The target is dihydroneopterin aldolase from Oceanospirillales.

Target sequence: MTPGHDSRDRIVIRNLQVPTLIGVYDFEREALQTLRMDLTLYTDIRAAGRSDDLADTLNYAAIAEAVVAFGAEARYELLEAFAEALCAELLVRFTADRLDMVLYKDGCIPGARGAELHLTRHRGGQADDRTEN

Starting nanobody, numbered sequentially like the target: QVQLQESGGGLVQAGGSLRLSCAASGSINKDYVMGWYRQAPGKQRELVAAINYDGSANYANSVKGRFTISRDNAANTVYLQMNSLKPEDTAVYYCNVARLNSWFSSDDYWGQGTQVTVSS

The predicted pose of the binder on its target:
């Protein structure tokens, strides 16, 4: 985290249950697994705080619906691939500046509660932020 | 109602370039994001790139630095410049228009798709 935390306003959705097909081998299409997810969506909340208007804030109910709908259709093998695809979709459809995601796959390691994946993704820049031509 | 017409697909050798275009009929305003998805045989349809009305763009990690999305708001058209193409980029590419801050399938418009094939 950089020293520039002046705009750390954020909305957090905790412990979202996400049924999905996930796994490395064979088509495990007969049994969904439920991933747990914490989402942090960074956005300036000052306008909504002044206006009391839903149009001025992130629609976190729609975000939760999007995550569940994404999981219901997804068939990824790797947790990393699932997380990358979902983050890309969320940043495109919702106007957050940054997204932190923690994804929990409980019970996948004998003797441990499970594994968890942490990632941070930022909303893309303008066209002039393109890399080499 | 919005209708989308894609063009620009085809066959290209690895390392080559293609430019996709998608023209939308009807009014597209600041409440909509335009973008490109792709689907290879036997794989999930996945986001490639998307661009807001103000020109801010998002890219899948697999295409960052190689693909550039742009948007002409006056023409209701989105473009995808694809450089340094790899065989792994072979897929049907779909244009998409979606309402921001919403997640309902009735708010999405999809093109019919254009085939991109990258030979080694």

All structures and outcomes here come from computational predictions of the interface, not from measurements.

## Variant 1: Leu100

The first change is leucine 100 to isoleucine in the binder's CDR3, where leucine rests against target Arg93. The modelled interface holds level, and the starting design remains the baseline. Isoleucine only grazes target Val92, Arg93 and Thr95, while binder Tyr37 gains a hydrogen bond to Arg93 and Ser102 loses one, possibly an even trade.

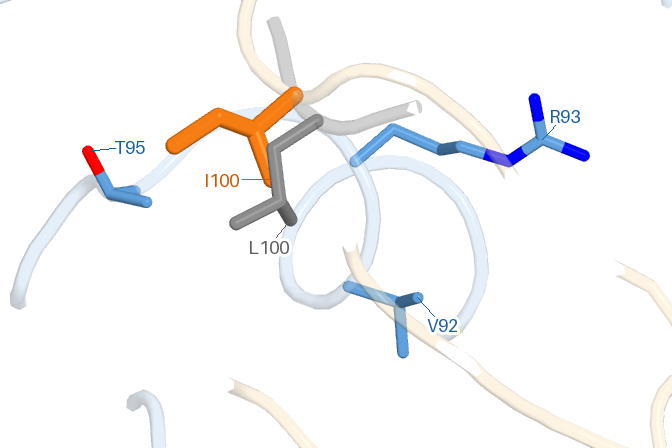
Leucine 100 (gray) to isoleucine (orange), with target Val92, Arg93 and Thr95 (blue). In every panel, a dashed line is a polar contact in that particular model; the discussion ignores those that don't recur across predictions.

## Variant 2: Asp54 and Asn101

This variant combines aspartate 54 to asparagine in CDR2 with asparagine 101 to threonine in CDR3. Asp54 has no lasting contact, whereas Asn101 hydrogen-bonds to the backbone of target Thr57 and Asn59 and pairs backbones with Arg93. The pair is computed to be strongly unfavorable. No reliable binding pose emerges, and Asn101's lost bonds are the likelier cause.

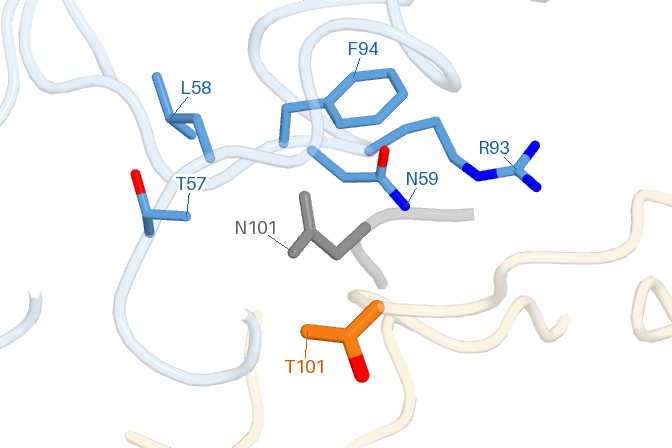
Asparagine 101 to threonine, overlaid on the earlier pose near target Thr57, Asn59 and Arg93.

## Variant 3: Gly55

Glycine 55 to phenylalanine adds a ring at a CDR2 position with no steady target contact. Predicted binding is essentially unchanged. The ring reaches target Ala127, in a glycine-rich stretch that may be too mobile to reward the contact.

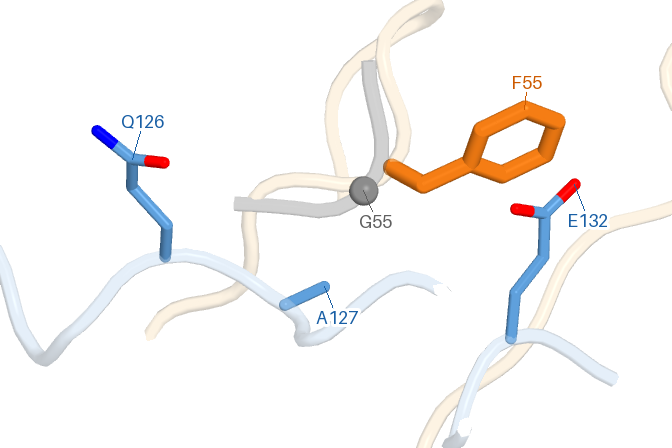
Glycine 55 to phenylalanine, with target Gln126, Ala127 and Glu132.

## Variant 4: Ala98 and Asn101

Alanine 98 to glutamine accompanies asparagine 101 to methionine, both at CDR3 residues that touch target Arg93. The modelled interface deteriorates sharply, leaving no trustworthy pose. Glutamine may crowd Arg93, and methionine cannot make asparagine's side-chain hydrogen bonds, but the two effects cannot be separated.

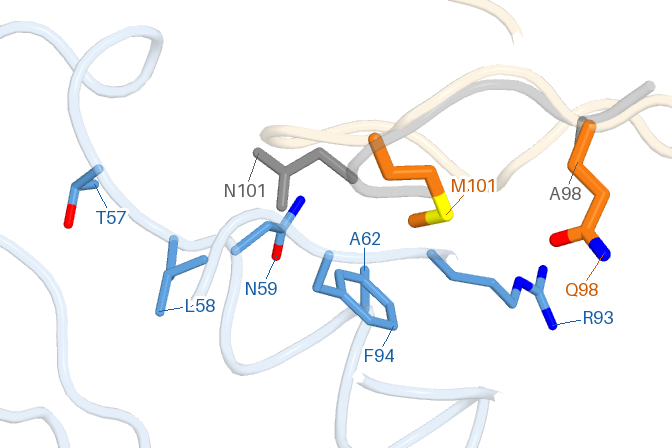
Alanine 98 to glutamine and asparagine 101 to methionine, near target Asn59 and Arg93.

## Variant 5: Ala57

Alanine 57 to proline alters a CDR2 residue that shares a backbone hydrogen bond with target Gly125. The variant matches the baseline in silico. Proline, which lacks a backbone NH, loses the bond and just brushes target Gly124, so that bond appears dispensable.

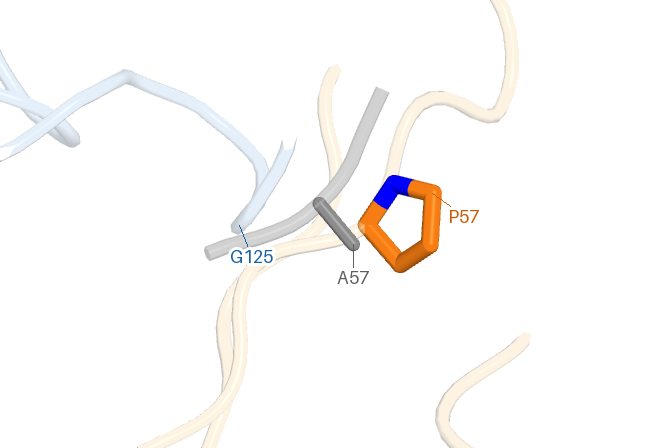
Alanine 57 to proline, with target Gly125.

## Variant 6: Asp108

Aspartate 108 to asparagine neutralizes the CDR3 residue that forms a salt bridge with target Arg93. The computed effect is neutral. Asn108 hardly meets Arg93, and binder Asn101 shifts from target Thr57 and Asn59 to Phe94 and Thr95. The salt bridge may add little, or the shift may compensate.

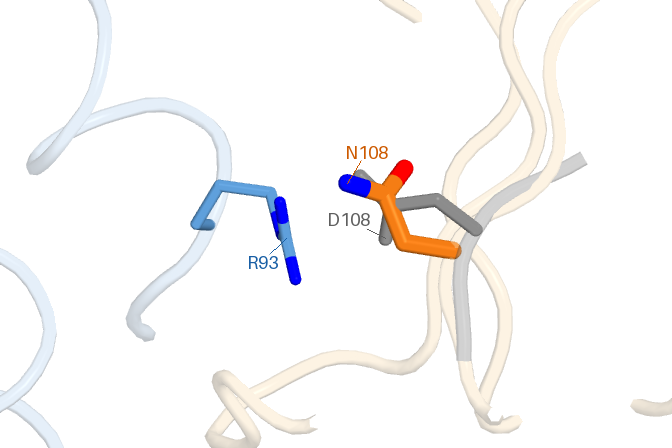
Aspartate 108 to asparagine, with target Arg93.

## Variant 7: Ala57

Alanine 57 to tyrosine enlarges the backbone partner of target Gly125. The modelled interface neither improves nor deteriorates. Tyrosine lies along target Gly124 to Ala127, and CDR2 gains backbone hydrogen bonds to this stretch. Ordering a flexible segment may cost as much as these contacts return.

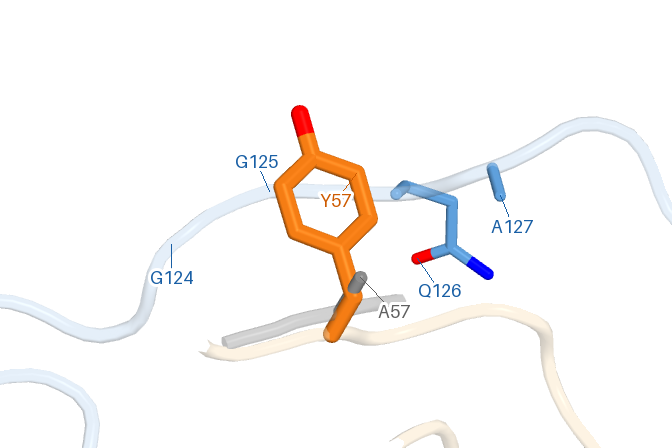
Alanine 57 to tyrosine, along target Gly124 to Ala127.

## Variant 8: Asn58 and Leu100

Asparagine 58 to serine in CDR2 comes with leucine 100 to proline. Asn58 touches target Val92 and bonds to the Gly124 backbone, while Leu100 leans on Arg93. Together they are predicted to weaken binding. Both replacements keep only faint contact, and binder Ala98 and Ser102 lose their hold on Arg93. Thinner coverage of Val92 and Arg93 probably explains the decline.

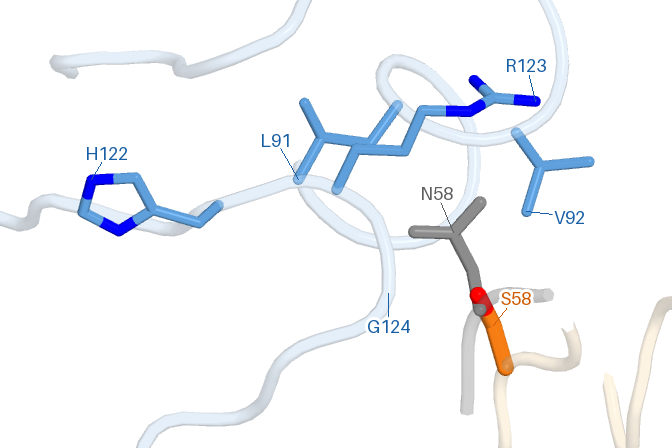
Asparagine 58 to serine, with target Val92, Arg123 and Gly124.

## Variant 9: Gly55 and Phe104

Here the changes are glycine 55 to alanine and phenylalanine 104 to leucine. Gly55 lacks a steady contact, and Phe104, in CDR3, skims target Glu65. In silico, the variant is on a par with the baseline. Neither new residue engages the target, consistent with two peripheral positions.

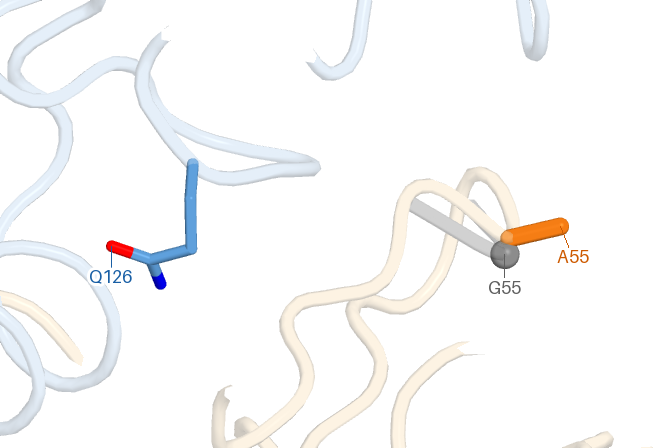
Glycine 55 to alanine, with target Gln126.

## Variant 10: Leu100 and Asn101

Leucine 100 to phenylalanine and asparagine 101 to threonine alter adjacent binder contacts with target Arg93. The variant underperforms badly in silico, with no dependable pose. It shares Thr101 with variant 2, which casts suspicion on threonine and leaves phenylalanine's effect unknown.

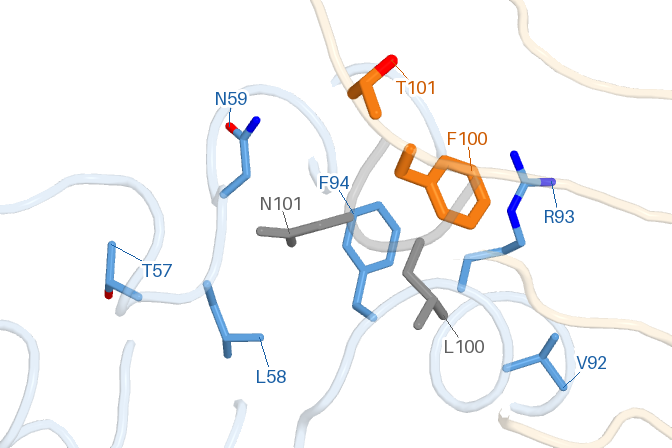
Leucine 100 to phenylalanine and asparagine 101 to threonine, overlaid on the earlier pose near target Asn59 and Arg93.

## Variant 11: Asn58 and Asn101

Asparagine 58 to glutamine and asparagine 101 to glutamine lengthen two amides, one by target Val92 and Gly124, the other by Thr57, Asn59 and Arg93. Predicted binding stays about level. Gln58 keeps its contacts and reaches target Leu91 and Arg123, while Gln101 retains only the backbone bond to Arg93. The Thr57 and Asn59 bonds therefore seem inessential, although gains at 58 could mask their loss.

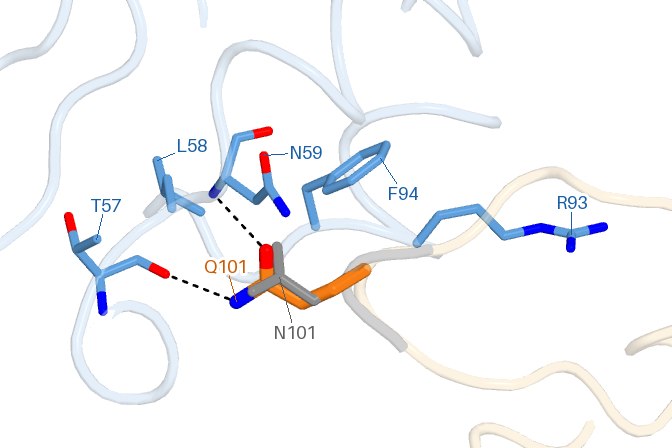
Asparagine 101 to glutamine, with target Thr57, Asn59 and Arg93.

## Variant 12: Asp108

Aspartate 108 to threonine replaces the salt-bridge partner of target Arg93. The modelled interface is much the same. Threonine hydrogen-bonds to Arg93, and binder Asn101 again moves to target Phe94 and Thr95. A negative charge at 108 appears optional.

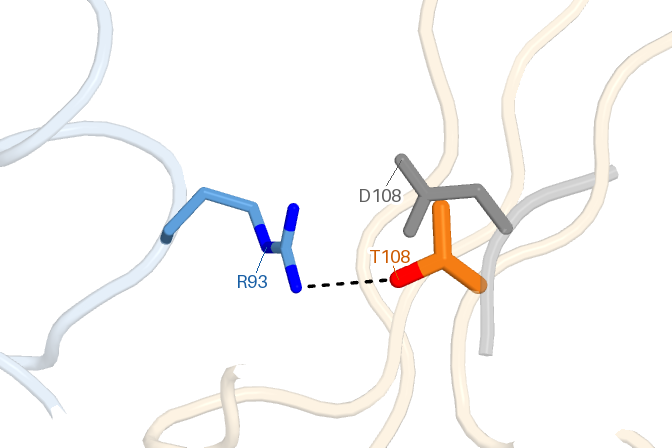
Aspartate 108 to threonine, with target Arg93.

## Variant 13: Asn101

Asparagine 101 to threonine now stands alone, replacing the residue bonded to target Thr57, Asn59 and Arg93. It is predicted to weaken binding severely, and no credible pose remains. This change is thus enough to account for variants 2 and 10. Since glutamine is tolerated in variant 11, threonine's branching next to the backbone may disturb the pairing with Arg93.

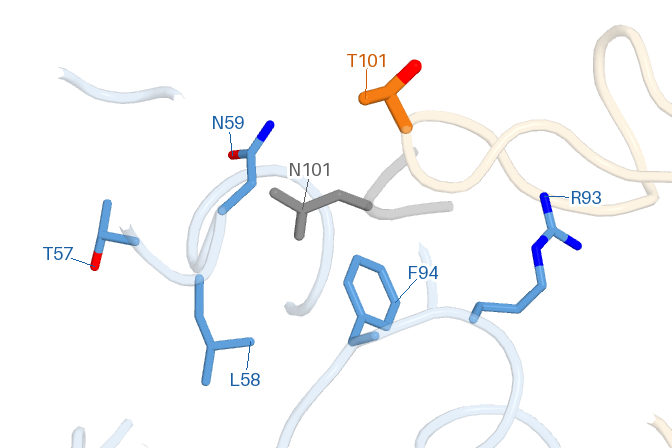
Asparagine 101 to threonine, overlaid on the earlier pose near target Thr57, Asn59 and Arg93.

## Variant 14: Asn52 and Asn58

Asparagine 52 to arginine joins asparagine 58 to glutamate in CDR2. Asn52 only brushes target Arg123, and Asn58 contacts Val92 and Gly124. The modelled interface improves, and this variant becomes the baseline.

Arg52 hydrogen-bonds to the backbone of target Leu91 and Phe94, at a helix end where exposed carbonyls suit a positive side chain. It also lies against target Arg123, a like-charge approach that Glu58 may soften. Glu58 keeps the Val92 and Gly124 contacts and adds Arg123, while binder Asn101 switches to target Thr95. Neither change can be credited alone.

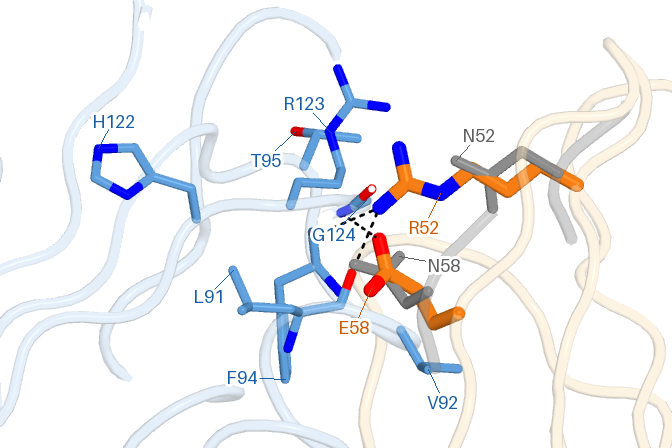
Asparagine 52 to arginine and asparagine 58 to glutamate, with target Leu91, Val92, Phe94, Arg123 and Gly124.

## Variant 15: Phe104

Phenylalanine 104 to serine removes a binder ring that scarcely reaches target Glu65. The variant outperforms the baseline in silico and replaces it. Serine makes no steady contact, and binder Tyr37 loses a hydrogen bond to target Arg93, so the contacts do not explain the gain.

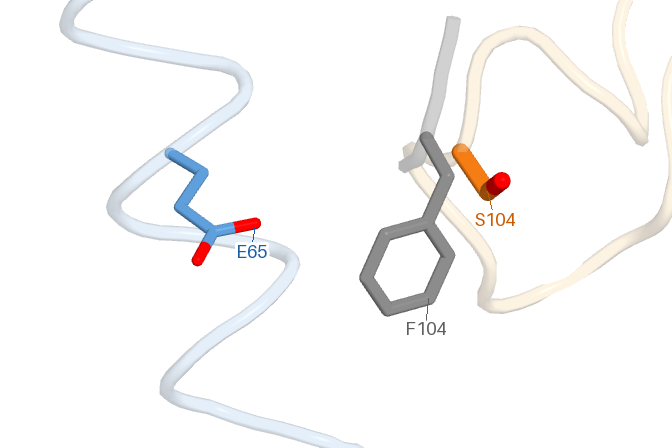
Phenylalanine 104 to serine, with target Glu65.

## Variant 16: Asn101 and Trp103

Asparagine 101 to tyrosine is paired with tryptophan 103 to valine in CDR3. Asn101 now engages target Arg93, Phe94 and Thr95, and Trp103 covers Ala62, Glu65, Ala66, Ala69 and Arg93. The combination is computed to be highly unfavorable. Tyrosine keeps the Arg93 backbone bond but loses Thr95, valine leaves the target surface, and binder Arg52 loses its bond to Phe94. Either change, or both, could be responsible.

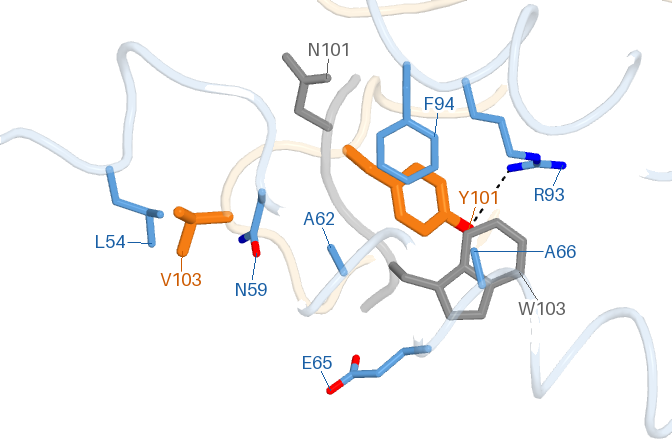
Asparagine 101 to tyrosine and tryptophan 103 to valine, with target Ala62, Glu65, Ala66, Arg93 and Phe94.

## Variant 17: Ser56

Serine 56 to aspartate puts a charge on a CDR2 residue that hydrogen-bonds to target Arg123. Predicted binding holds steady, so serine stays. Binder Asp56 and Glu58 both form salt bridges with Arg123, while Val33 loses contact with target Val92. Exposed charge pairs may offer little over the existing bond.

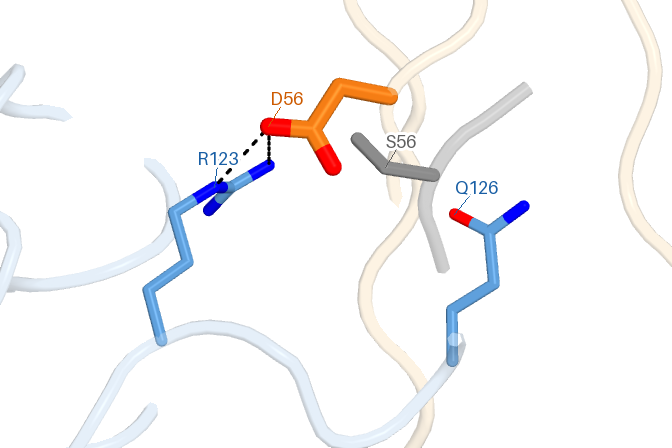
Serine 56 to aspartate, with target Arg123 and Gln126.

## Variant 18: Trp103

Tryptophan 103 to proline removes the binder ring spanning target Ala62, Glu65, Ala66, Ala69 and Arg93. The computed result is comparable to the baseline, which is retained. Proline touches only Ala62, though it may compensate by stiffening the loop. This tolerance points toward Tyr101 in variant 16, without clearing valine.

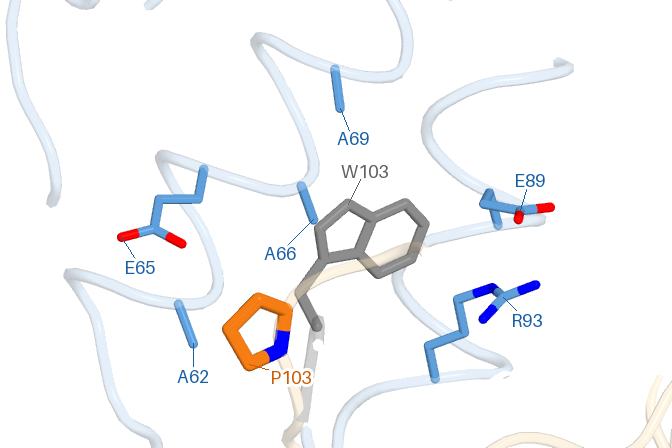
Tryptophan 103 to proline, with target Ala62, Glu65, Ala66, Ala69 and Arg93.

## The resulting design

The best design is variant 15, carrying asparagine 52 to arginine, asparagine 58 to glutamate and phenylalanine 104 to serine. It far outperforms the start in silico, with a confidently predicted interface.

Final sequence: QVQLQESGGGLVQAGGSLRLSCAASGSINKDYVMGWYRQAPGKQRELVAAIRYDGSAEYANSVKGRFTISRDNAANTVYLQMNSLKPEDTAVYYCNVARLNSWSSSDDYWGQGTQVTVSS

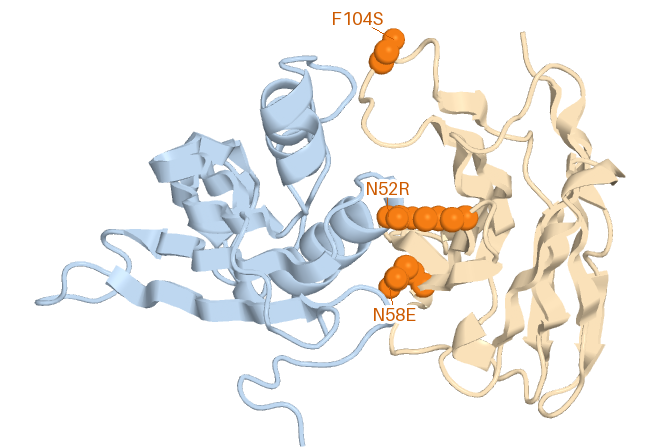
The final complex, with the target pale blue, the binder pale orange and the changed side chains as orange spheres.

## What the target wants

The predictions favor a binder centered on target Val92 and Arg93. Nonpolar binder residues Val33, Leu47 and Ala50 surround Val92, while Ala98 and Leu100 lie against Arg93. Framework Tyr37 and Gln44 hydrogen-bond to target Glu89 and the Arg75 backbone, although neither is varied here.

Binder position 101 favors an amide side chain, with asparagine pairing backbones with Arg93 and bonding to Thr95. In CDR2, the favored pair is Arg52, reaching the Leu91 and Phe94 backbone, and Glu58, spanning Val92 to Gly124. At 104, small polar serine is preferred to phenylalanine. There is latitude at 55, 56, 57 and 108, and even Trp103 can give way to proline.

The predictions argue most clearly against threonine at 101. They also disfavor Gln98 with Met101, Tyr101 with Val103, and Ser58 with Pro100. Extra contacts along target Gly124 to Ala127 bring no computed benefit, nor do added salt bridges to Arg123.